Designing a minibinder against a Fusobacterium DNA specificity protein

The surface this binder covers runs along a helical face of the target, where leucines and isoleucines lie among charged side chains, and continues onto neighbouring strands. The target is a Type I restriction modification DNA specificity domain-containing protein from Fusobacterium, possibly just one domain of it.

Target sequence: MNQISLLNKGSNQISEKMIYENYDNNGIPIFSSSTLNNGLMGKVSYECYKNFHKKGNKKELTWVTNGYAGKVFYRDTDFLYTEKCGRIVIRNEYIEKILPKFLCYILNQITYSYKTSESNNGKLDIIHMENVLVPIPINSNDEIDIDIQKKIIKEYEKLEFLKEKLTSILKEIEL

The starting binder has 64 residues and meets the target with two helices followed by a strand.

Starting binder sequence: DDDDDDDDDDDDEAVLRSFFSSLKKLVDSGKFDPENLKAAFKELKKFVFRVFLRKARKVLLIRL

A model of the two together, with the target as the first chain:
């Protein structure tokens, strides 16, 4: 069966106590389901990270399984992640064809309809996430179209930049 | 074929420009708050997604 990615559940061995005991401000970020700081829960030493079985790598994606279920993030560092989120790893046969940032932006437009409920209590676990159908663009040669993916990435990045500028203006006015 | 694509591109840009102009007017007037800004950008992201679906000559639905 054709499938873009491998999906992995986060660790159930990460707690606030574990983070406190292994704290390193210059260490490896741990992500969970928080809405603050893109889900950043804390940072731990490399020695803690090195021995962890469920590791994430930079340029991979994570999704939130609970709370704001369906939110997808592009991760620009190596990381750890809790069972309140999962990891999306593009399979080797697609790694040169589907750009991680394109997949991230597109998933954020479609995952909400795969939740177990439309309410705040809705979840998006692996069973539901693996059934998400992703619209992949195909060019006139019947190959996956990377150029359209790049164009869509640029449009979304432009929107993020404009949002940051407008947010900064609003902060200046209100203070 | 090419004419339709060109028309769609021009219309899409004009819609985005009009939307940004309206947002700027609301911000400048002081009637726009952060939650309305977030909602507006959510709608813009949906618009970009619809443009993507329209511009792609063919899409395949592939399981994640």
């Amino acid at each position: 069966m054709n499938q873009i990615s491998l999906l992995n559940k986060g660790s159930n061995q990460i707690s606030e106590k574990m983070i406190y005991e292994n704290y390193d401000n210059n260490g490896i970020p741990i992500f969970s389901s928080s809405t603050l700081n893109n889900g950043l829960m804390g940072k731990v030493s490399y020695e803690c990270y090195k021995n962890f079985h469920k590791k994430g790598n930079k340029k991979e994606l994570t999704w939130v399984t609970n709370g704001y279920a369906g939110k997808v993030f592009y991760r620009d560092t190596d990381f750890l992640y809790t069972e309140k989120c999962g990891r999306i790893v593009i399979r080797n046969e697609y790694i040169e064809k589907i750009l991680p940032k394109f997949l991230c932006y597109i998933l954020n437009q479609i995952t909400y309809s795969y939740k177990t409920s439309e309410s705040n209590n809705g979840k998006l676990d692996i069973i539901h996430m693996e059934n998400v159908l992703v619209p992949i663009p195909i060019n006139s040669n019947d190959e996956i179209d990377i150029d359209i993916q790049k164009k869509i990435i640029k449009e979304y990045e432009k929107l993020e930049f404009l949002k940051e500028k407008l947010t900064s203006i609003l902060k200046e006015i209100e203070l | 074929d090419d004419d339709d694509d060109d028309d769609d591109d021009d219309d899409d840009e004009a819609v985005l420009r009009s939307f940004f102009s309206s947002l700027k007017k609301l911000v400048d007037s002081g009637k726009f708050d952060p939650e309305n800004l977030k909602a507006a950008f959510k709608e813009l992201k949906k618009f970009v997604f619809r443009v993507f679906l329209r511009k792609a000559r063919k899409v395949l639905l592939i399981r994640l």

All structures and binding effects described here come from computer models, and none is measured. Each mutant is made from the best design so far, called the reference, and compared with it. Every swap is in the binder.

What happens with isoleucine in place of Val48, in the second helix?

Prediction: Computed binding goes up. Valine touches only target Tyr156, while isoleucine also reaches Ile152, Glu155 and Leu159. Its extra carbon probably fills space along this largely nonpolar face. This mutant becomes the reference.

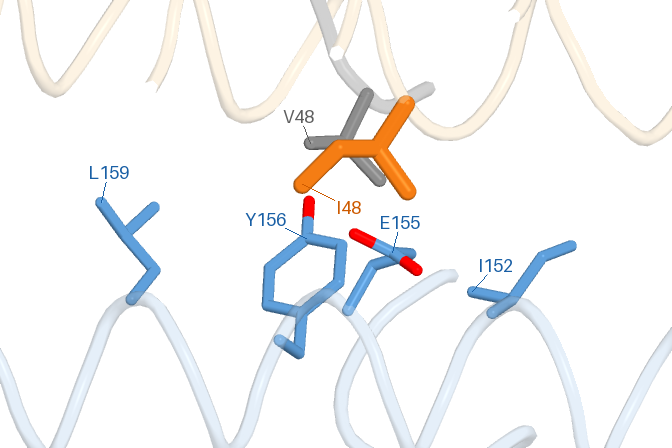
Isoleucine (new side chain, orange) in place of Val48 (old side chain, gray), with target Ile152, Glu155, Tyr156 and Leu159 in blue. Here and below, any dashes link polar atoms that lie close in one sampled model; a bond that most other predictions lack is treated as absent in the text.

What follows from isoleucine in place of Leu44 together with alanine in place of Phe52, both in the second helix?

Prediction: The modelled interface deteriorates, and the reference stays. Position 44 still meets target Leu159, but alanine at 52 keeps only target Ile152, giving up the ring's contacts with Lys151 and Glu155. That lost coverage is a plausible cause, though the swaps are not tested separately.

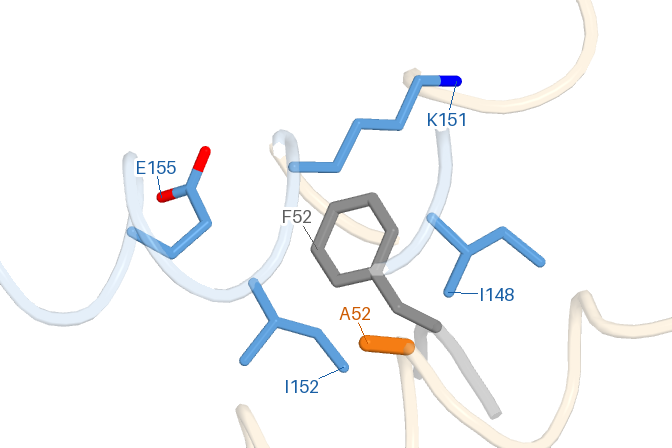
Alanine in place of Phe52, with target Ile148, Lys151, Ile152 and Glu155.

How does the binder fare with tryptophan in place of Ile48?

Prediction: The swap is predicted to impair binding severely. Tryptophan retains isoleucine's neighbours and adds target Gln109, but the binder shifts, and its Phe20 loses target Glu155, Lys158 and Leu159. The double ring seems too bulky to let both helices sit as before.

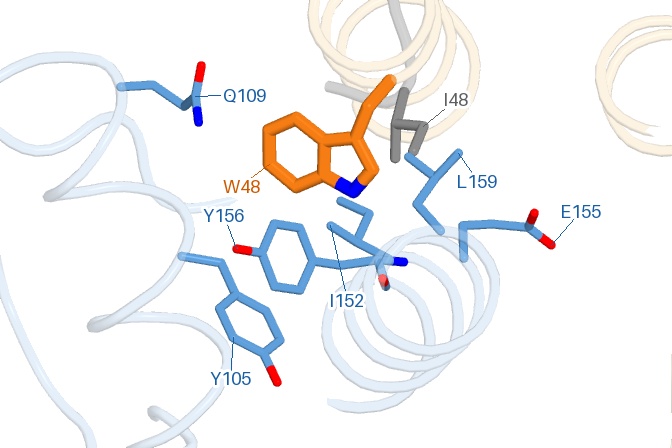
Tryptophan in place of Ile48, with target Tyr105, Gln109, Ile152, Glu155, Tyr156 and Leu159.

What does asparagine in place of Leu53, late in the second helix, do?

Prediction: Computed binding goes down sharply. Leucine rests against target Pro137 and Ile152, between a strand and a helix. Asparagine makes no lasting contact, and the binder changes position. A short polar amide is probably a poor match for this nonpolar spot.

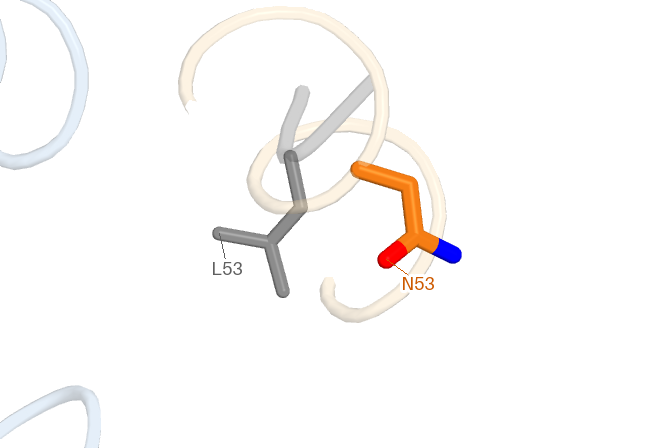
Asparagine in place of Leu53, with the old binder laid onto the new pose and no target residues drawn.

What is the effect of valine in place of Ala56, in the loop before the strand?

Prediction: Predicted affinity falls steeply. Valine keeps alanine's contact with target Pro137 and adds Ile148, while binder Arg57, Phe20 and Phe32 each lose some contact. These changes do not clearly explain so large a drop. A branched side chain may fit the turn poorly.

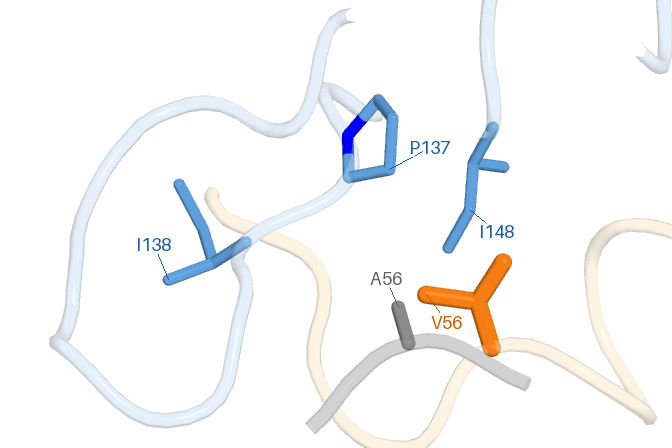
Valine in place of Ala56, with target Pro137, Ile138 and Ile148.

How does the interface respond to phenylalanine in place of Leu61, in the strand?

Prediction: Computed binding is about the same, so the reference keeps leucine. Either side chain lies against target Leu133 and Pro135, suggesting that this patch accepts an aromatic ring but gains nothing from it.

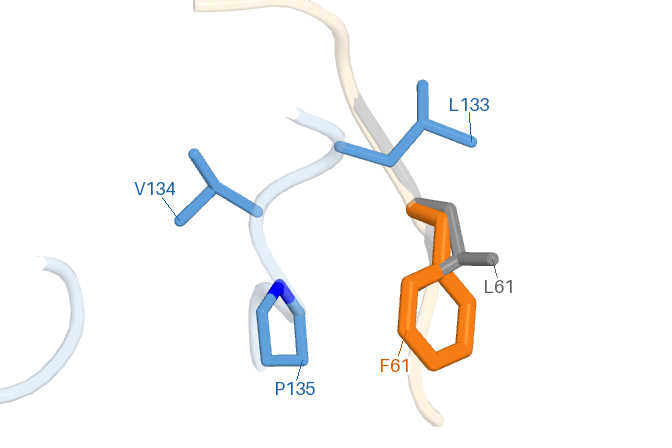
Phenylalanine in place of Leu61, with target Leu133, Val134 and Pro135.

What comes of lysine in place of Ile48?

Prediction: This swap is predicted to impair binding. Lysine forms a salt bridge with target Glu155 and still touches Tyr156, but lets go of Ile152 and Leu159. Binder Phe20 loses contacts too. The charge pair apparently cannot repay the loss of close nonpolar packing.

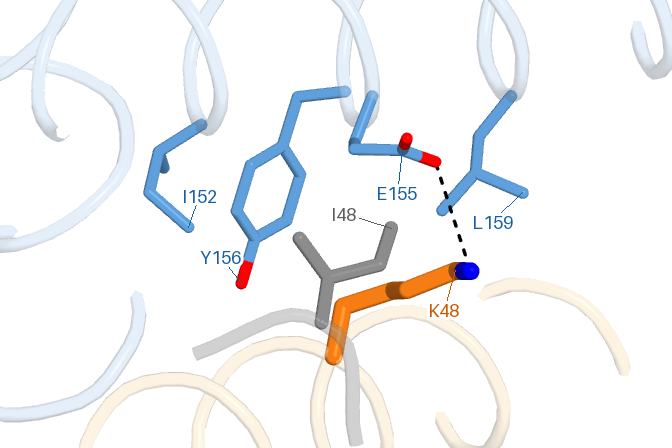
Lysine in place of Ile48, with target Ile152, Glu155, Tyr156 and Leu159.

What happens with tryptophan in place of Phe52?

Prediction: Predicted affinity falls. Both rings meet target Lys151, Ile152 and Glu155, so their contacts do not explain the result. The larger ring may fit less comfortably, and binder Lys45 now lies near the similarly charged target Lys163.

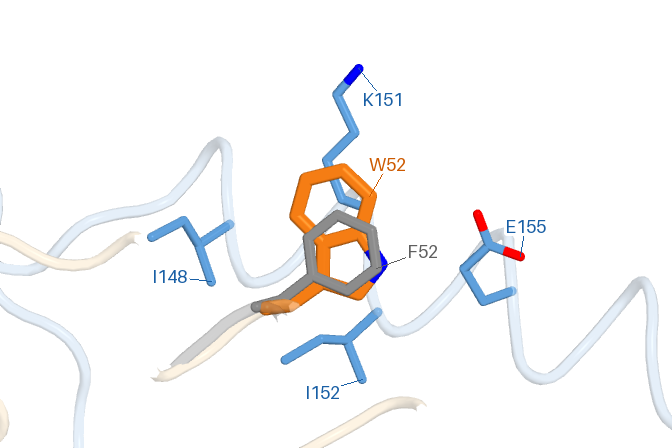
Tryptophan in place of Phe52, with target Ile148, Lys151, Ile152 and Glu155.

How does leucine in place of Val27, in the first helix, fare?

Prediction: The modelled interface improves. Valine reaches only target Leu166, whereas leucine spans Leu162, Leu166 and Ile169, and binder Phe41 also picks up target Leu166. The longer side chain likely covers this hydrophobic stripe more fully. The mutant, carrying Leu27 and Ile48, becomes the reference.

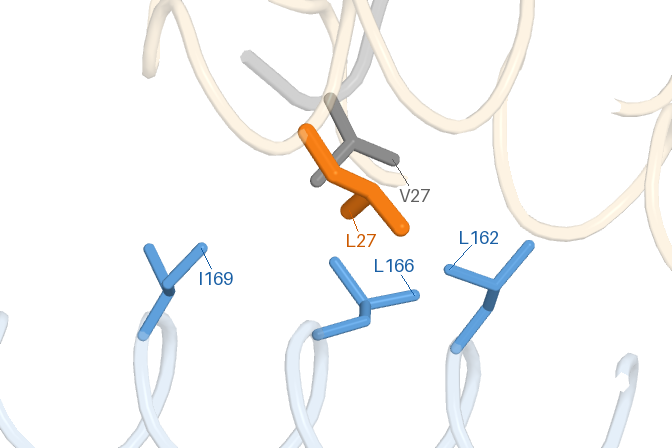
Leucine in place of Val27, with target Leu162, Leu166 and Ile169.

What does histidine in place of Phe41, in the second helix, do?

Prediction: Computed binding goes down by a wide margin. Phenylalanine lies across target Leu159, Leu162, Lys163 and Leu166, while histidine holds only Leu159 and Lys163. A smaller, more polar ring probably shields these leucines from water less well.

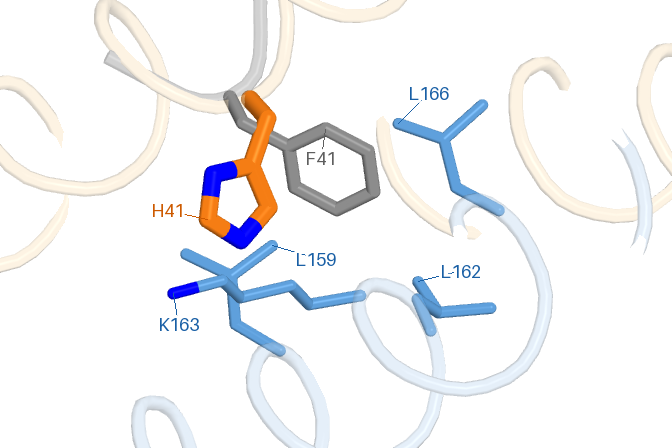
Histidine in place of Phe41, with target Leu159, Leu162, Lys163 and Leu166.

What is the effect of proline in place of Arg17, in the first helix?

Prediction: The modelled interface deteriorates badly. Neither residue has a consistent partner on the target, yet nearby binder Leu16 and Phe20 come away from target Glu155, and Phe20 from Lys158 as well. Proline cannot donate a backbone hydrogen bond, so it likely distorts the helix that positions them.

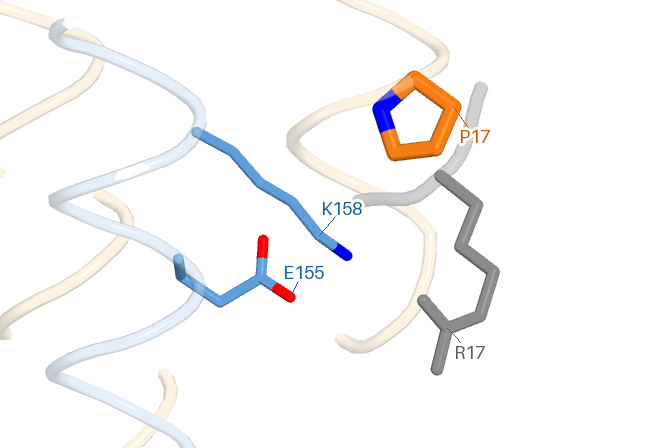
Proline in place of Arg17, with target Glu155 and Lys158.

What follows from tryptophan in place of Lys45 together with asparagine in place of Ile48, both in the second helix?

Prediction: Predicted affinity falls sharply. Position 45 loses its side-chain contact and backbone hydrogen bond with target Tyr156, and position 48 loses target Ile152, Glu155 and Tyr156. The binder shifts, leaving both new residues touching only target Leu159. Added bulk, added polarity or both could be responsible.

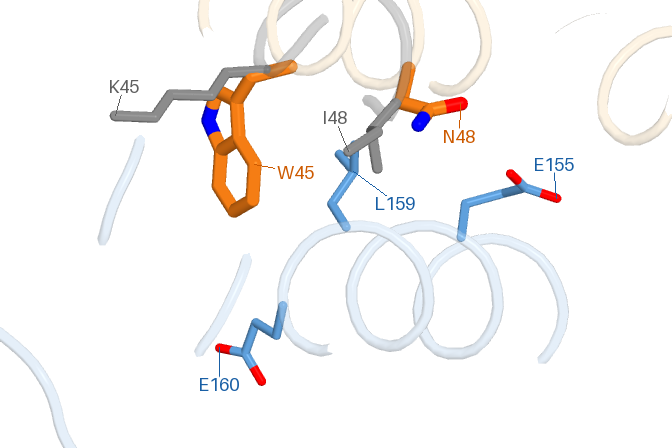
Tryptophan in place of Lys45 and asparagine in place of Ile48, with target Glu155, Leu159 and Glu160 and the old binder laid onto the new pose.

What comes of leucine in place of Arg63, in the strand?

Prediction: Predicted affinity holds roughly steady, and the swap is not kept. Arginine touches target Gln3 and Glu130 and hydrogen bonds to Asn131, while leucine leans on target Met1, Asn131 and Leu133. The backbone hydrogen bond with target Ile4 persists and may matter more than the side chain.

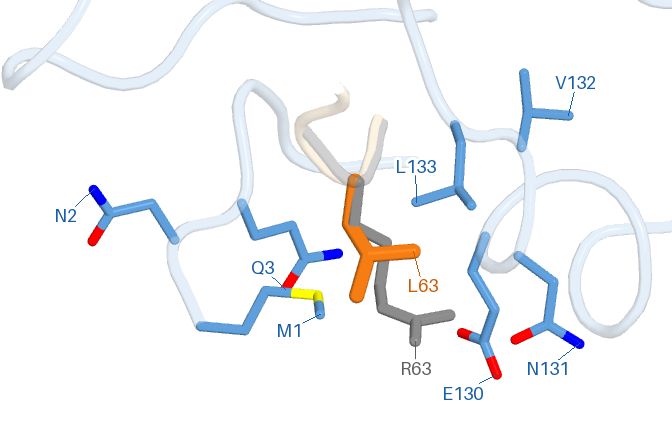
Leucine in place of Arg63, with target residues including Met1, Gln3, Glu130, Asn131 and Leu133.

How does the interface respond to glutamate in place of Phe20, in the first helix?

Prediction: The swap is predicted to impair binding greatly. Phenylalanine sits among target Glu155, Lys158, Leu159 and Leu162, but glutamate ends up beside Ile169, farther along the target helix. The original site probably favors a ring that can cover the leucines and the carbon stems of their charged neighbours.

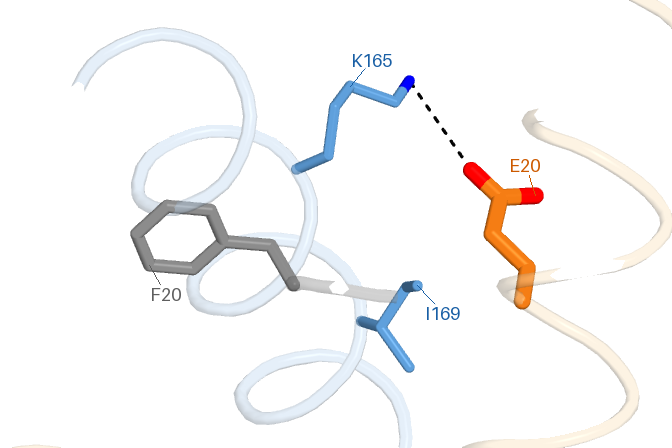
Glutamate in place of Phe20, with target Lys165 and Ile169 and the old binder laid onto the new pose.

What happens with glutamate in place of Lys45, in the second helix, together with glutamate in place of Leu60, in the strand?

Prediction: Predicted affinity rises, and both swaps pass into the reference. Lys45 puts a positive charge near target Lys163, whereas Glu45 forms a salt bridge with it and preserves the contacts with target Tyr156 and Leu159. Glu60, like leucine, touches target Ile138 and shares a backbone hydrogen bond with Ile136. Turning repulsion into attraction is a plausible explanation, but no mutant isolates either swap.

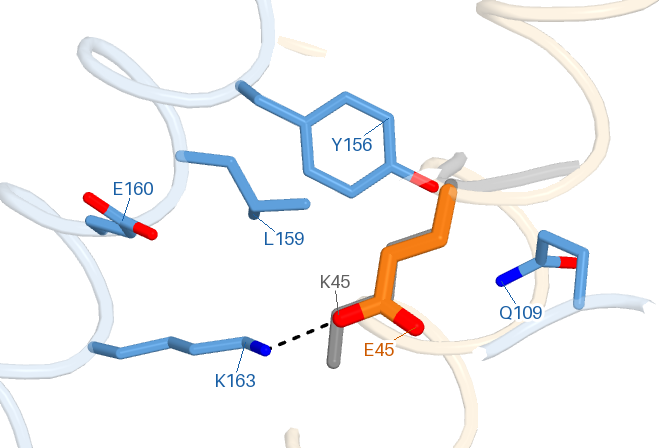
Glutamate in place of Lys45, with target Gln109, Tyr156, Leu159, Glu160 and Lys163.

What is the effect of tyrosine in place of Phe52 together with arginine in place of Lys58, in the strand?

Prediction: Computed binding barely changes, and the reference stands. Both positions keep their old contacts, with tyrosine adding a hydrogen bond to target Glu155 and arginine a salt bridge to target Asp142. Such polar links may bring little because water competes for the same groups.

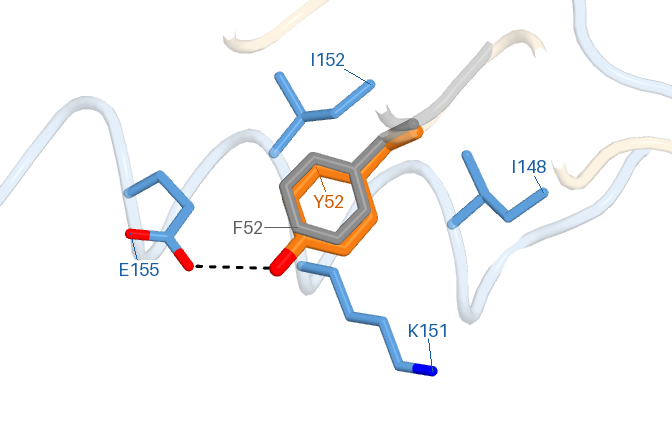
Tyrosine in place of Phe52, with target Ile148, Lys151, Ile152 and Glu155.

How does the binder fare with arginine in place of Phe41?

Prediction: The modelled interface deteriorates severely. Arginine keeps the ring's contact with target Leu159 but loses Leu162 and Leu166, and it brings a positive charge near target Lys163. The salt bridge from binder Glu45 to that lysine also disappears. As with histidine, lost hydrophobic coverage is a likely cause, here perhaps compounded by repulsion.

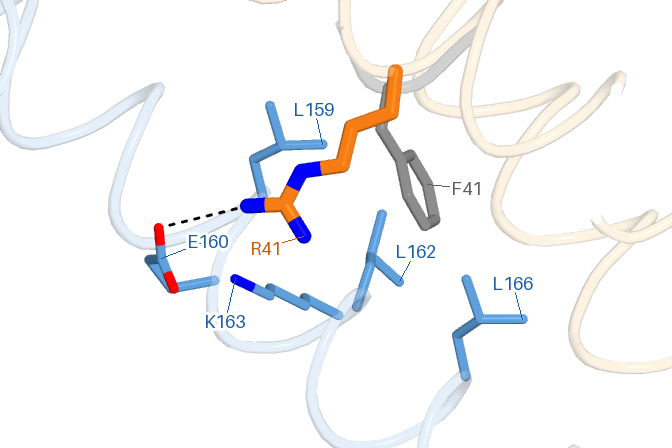
Arginine in place of Phe41, with target Leu159, Glu160, Leu162, Lys163 and Leu166.

What follows from alanine in place of Lys24, in the first helix, together with valine in place of Leu37, in the second?

Prediction: Predicted affinity is essentially unchanged, and neither swap is carried forward. Lys24 has no regular target partner, and alanine only grazes target Leu162. Leu37 rests on target Leu166, which the shorter valine just brushes. These positions may be tolerant, though opposing effects could also cancel.

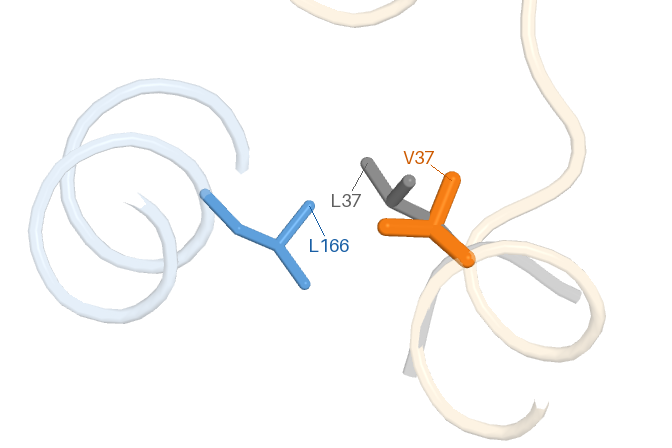
Valine in place of Leu37, with target Leu166.

The best design overall has leucine in place of Val27, glutamate in place of Lys45, isoleucine in place of Val48 and glutamate in place of Leu60. Its computed binding is far better than that of the starting binder, and its interface is modelled with confidence.

Final binder sequence: DDDDDDDDDDDDEAVLRSFFSSLKKLLDSGKFDPENLKAAFKELEKFIFRVFLRKARKVELIRL

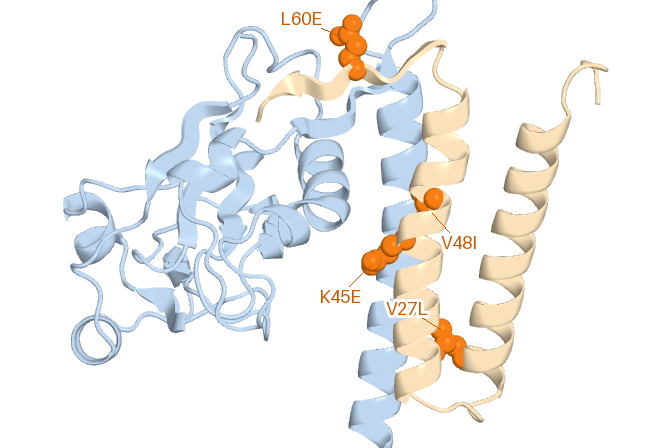
The whole final complex, with the target pale blue, the binder pale orange and the side chains that differ from the start as orange spheres.

The predictions favor a binder that covers the target helix from Ile152 to Ile169 with nonpolar side chains of fitting size. On the binder, that means phenylalanine at 20 and 41, leucine at 27 and 53, isoleucine at 48, and a single aromatic ring at 52. They also favor glutamate at 45, opposite target Lys163, at least in company with glutamate at 60.

The binder's strand and final residue hold on through backbone hydrogen bonds to target Ile4, Ser5, Val132, Val134, Ile136 and Ile138, and the side chains tried along the strand are tolerated. Binder Phe49 and Leu64 nestle among largely hydrophobic target residues, though no mutant tests them.

The predictions argue against polar or charged residues at binder positions 20, 41, 48 and 53, tryptophan at 48 or 52, valine in place of the small Ala56, and proline within the first helix. An added contact seems worth having only when it leaves the existing hydrophobic packing largely intact.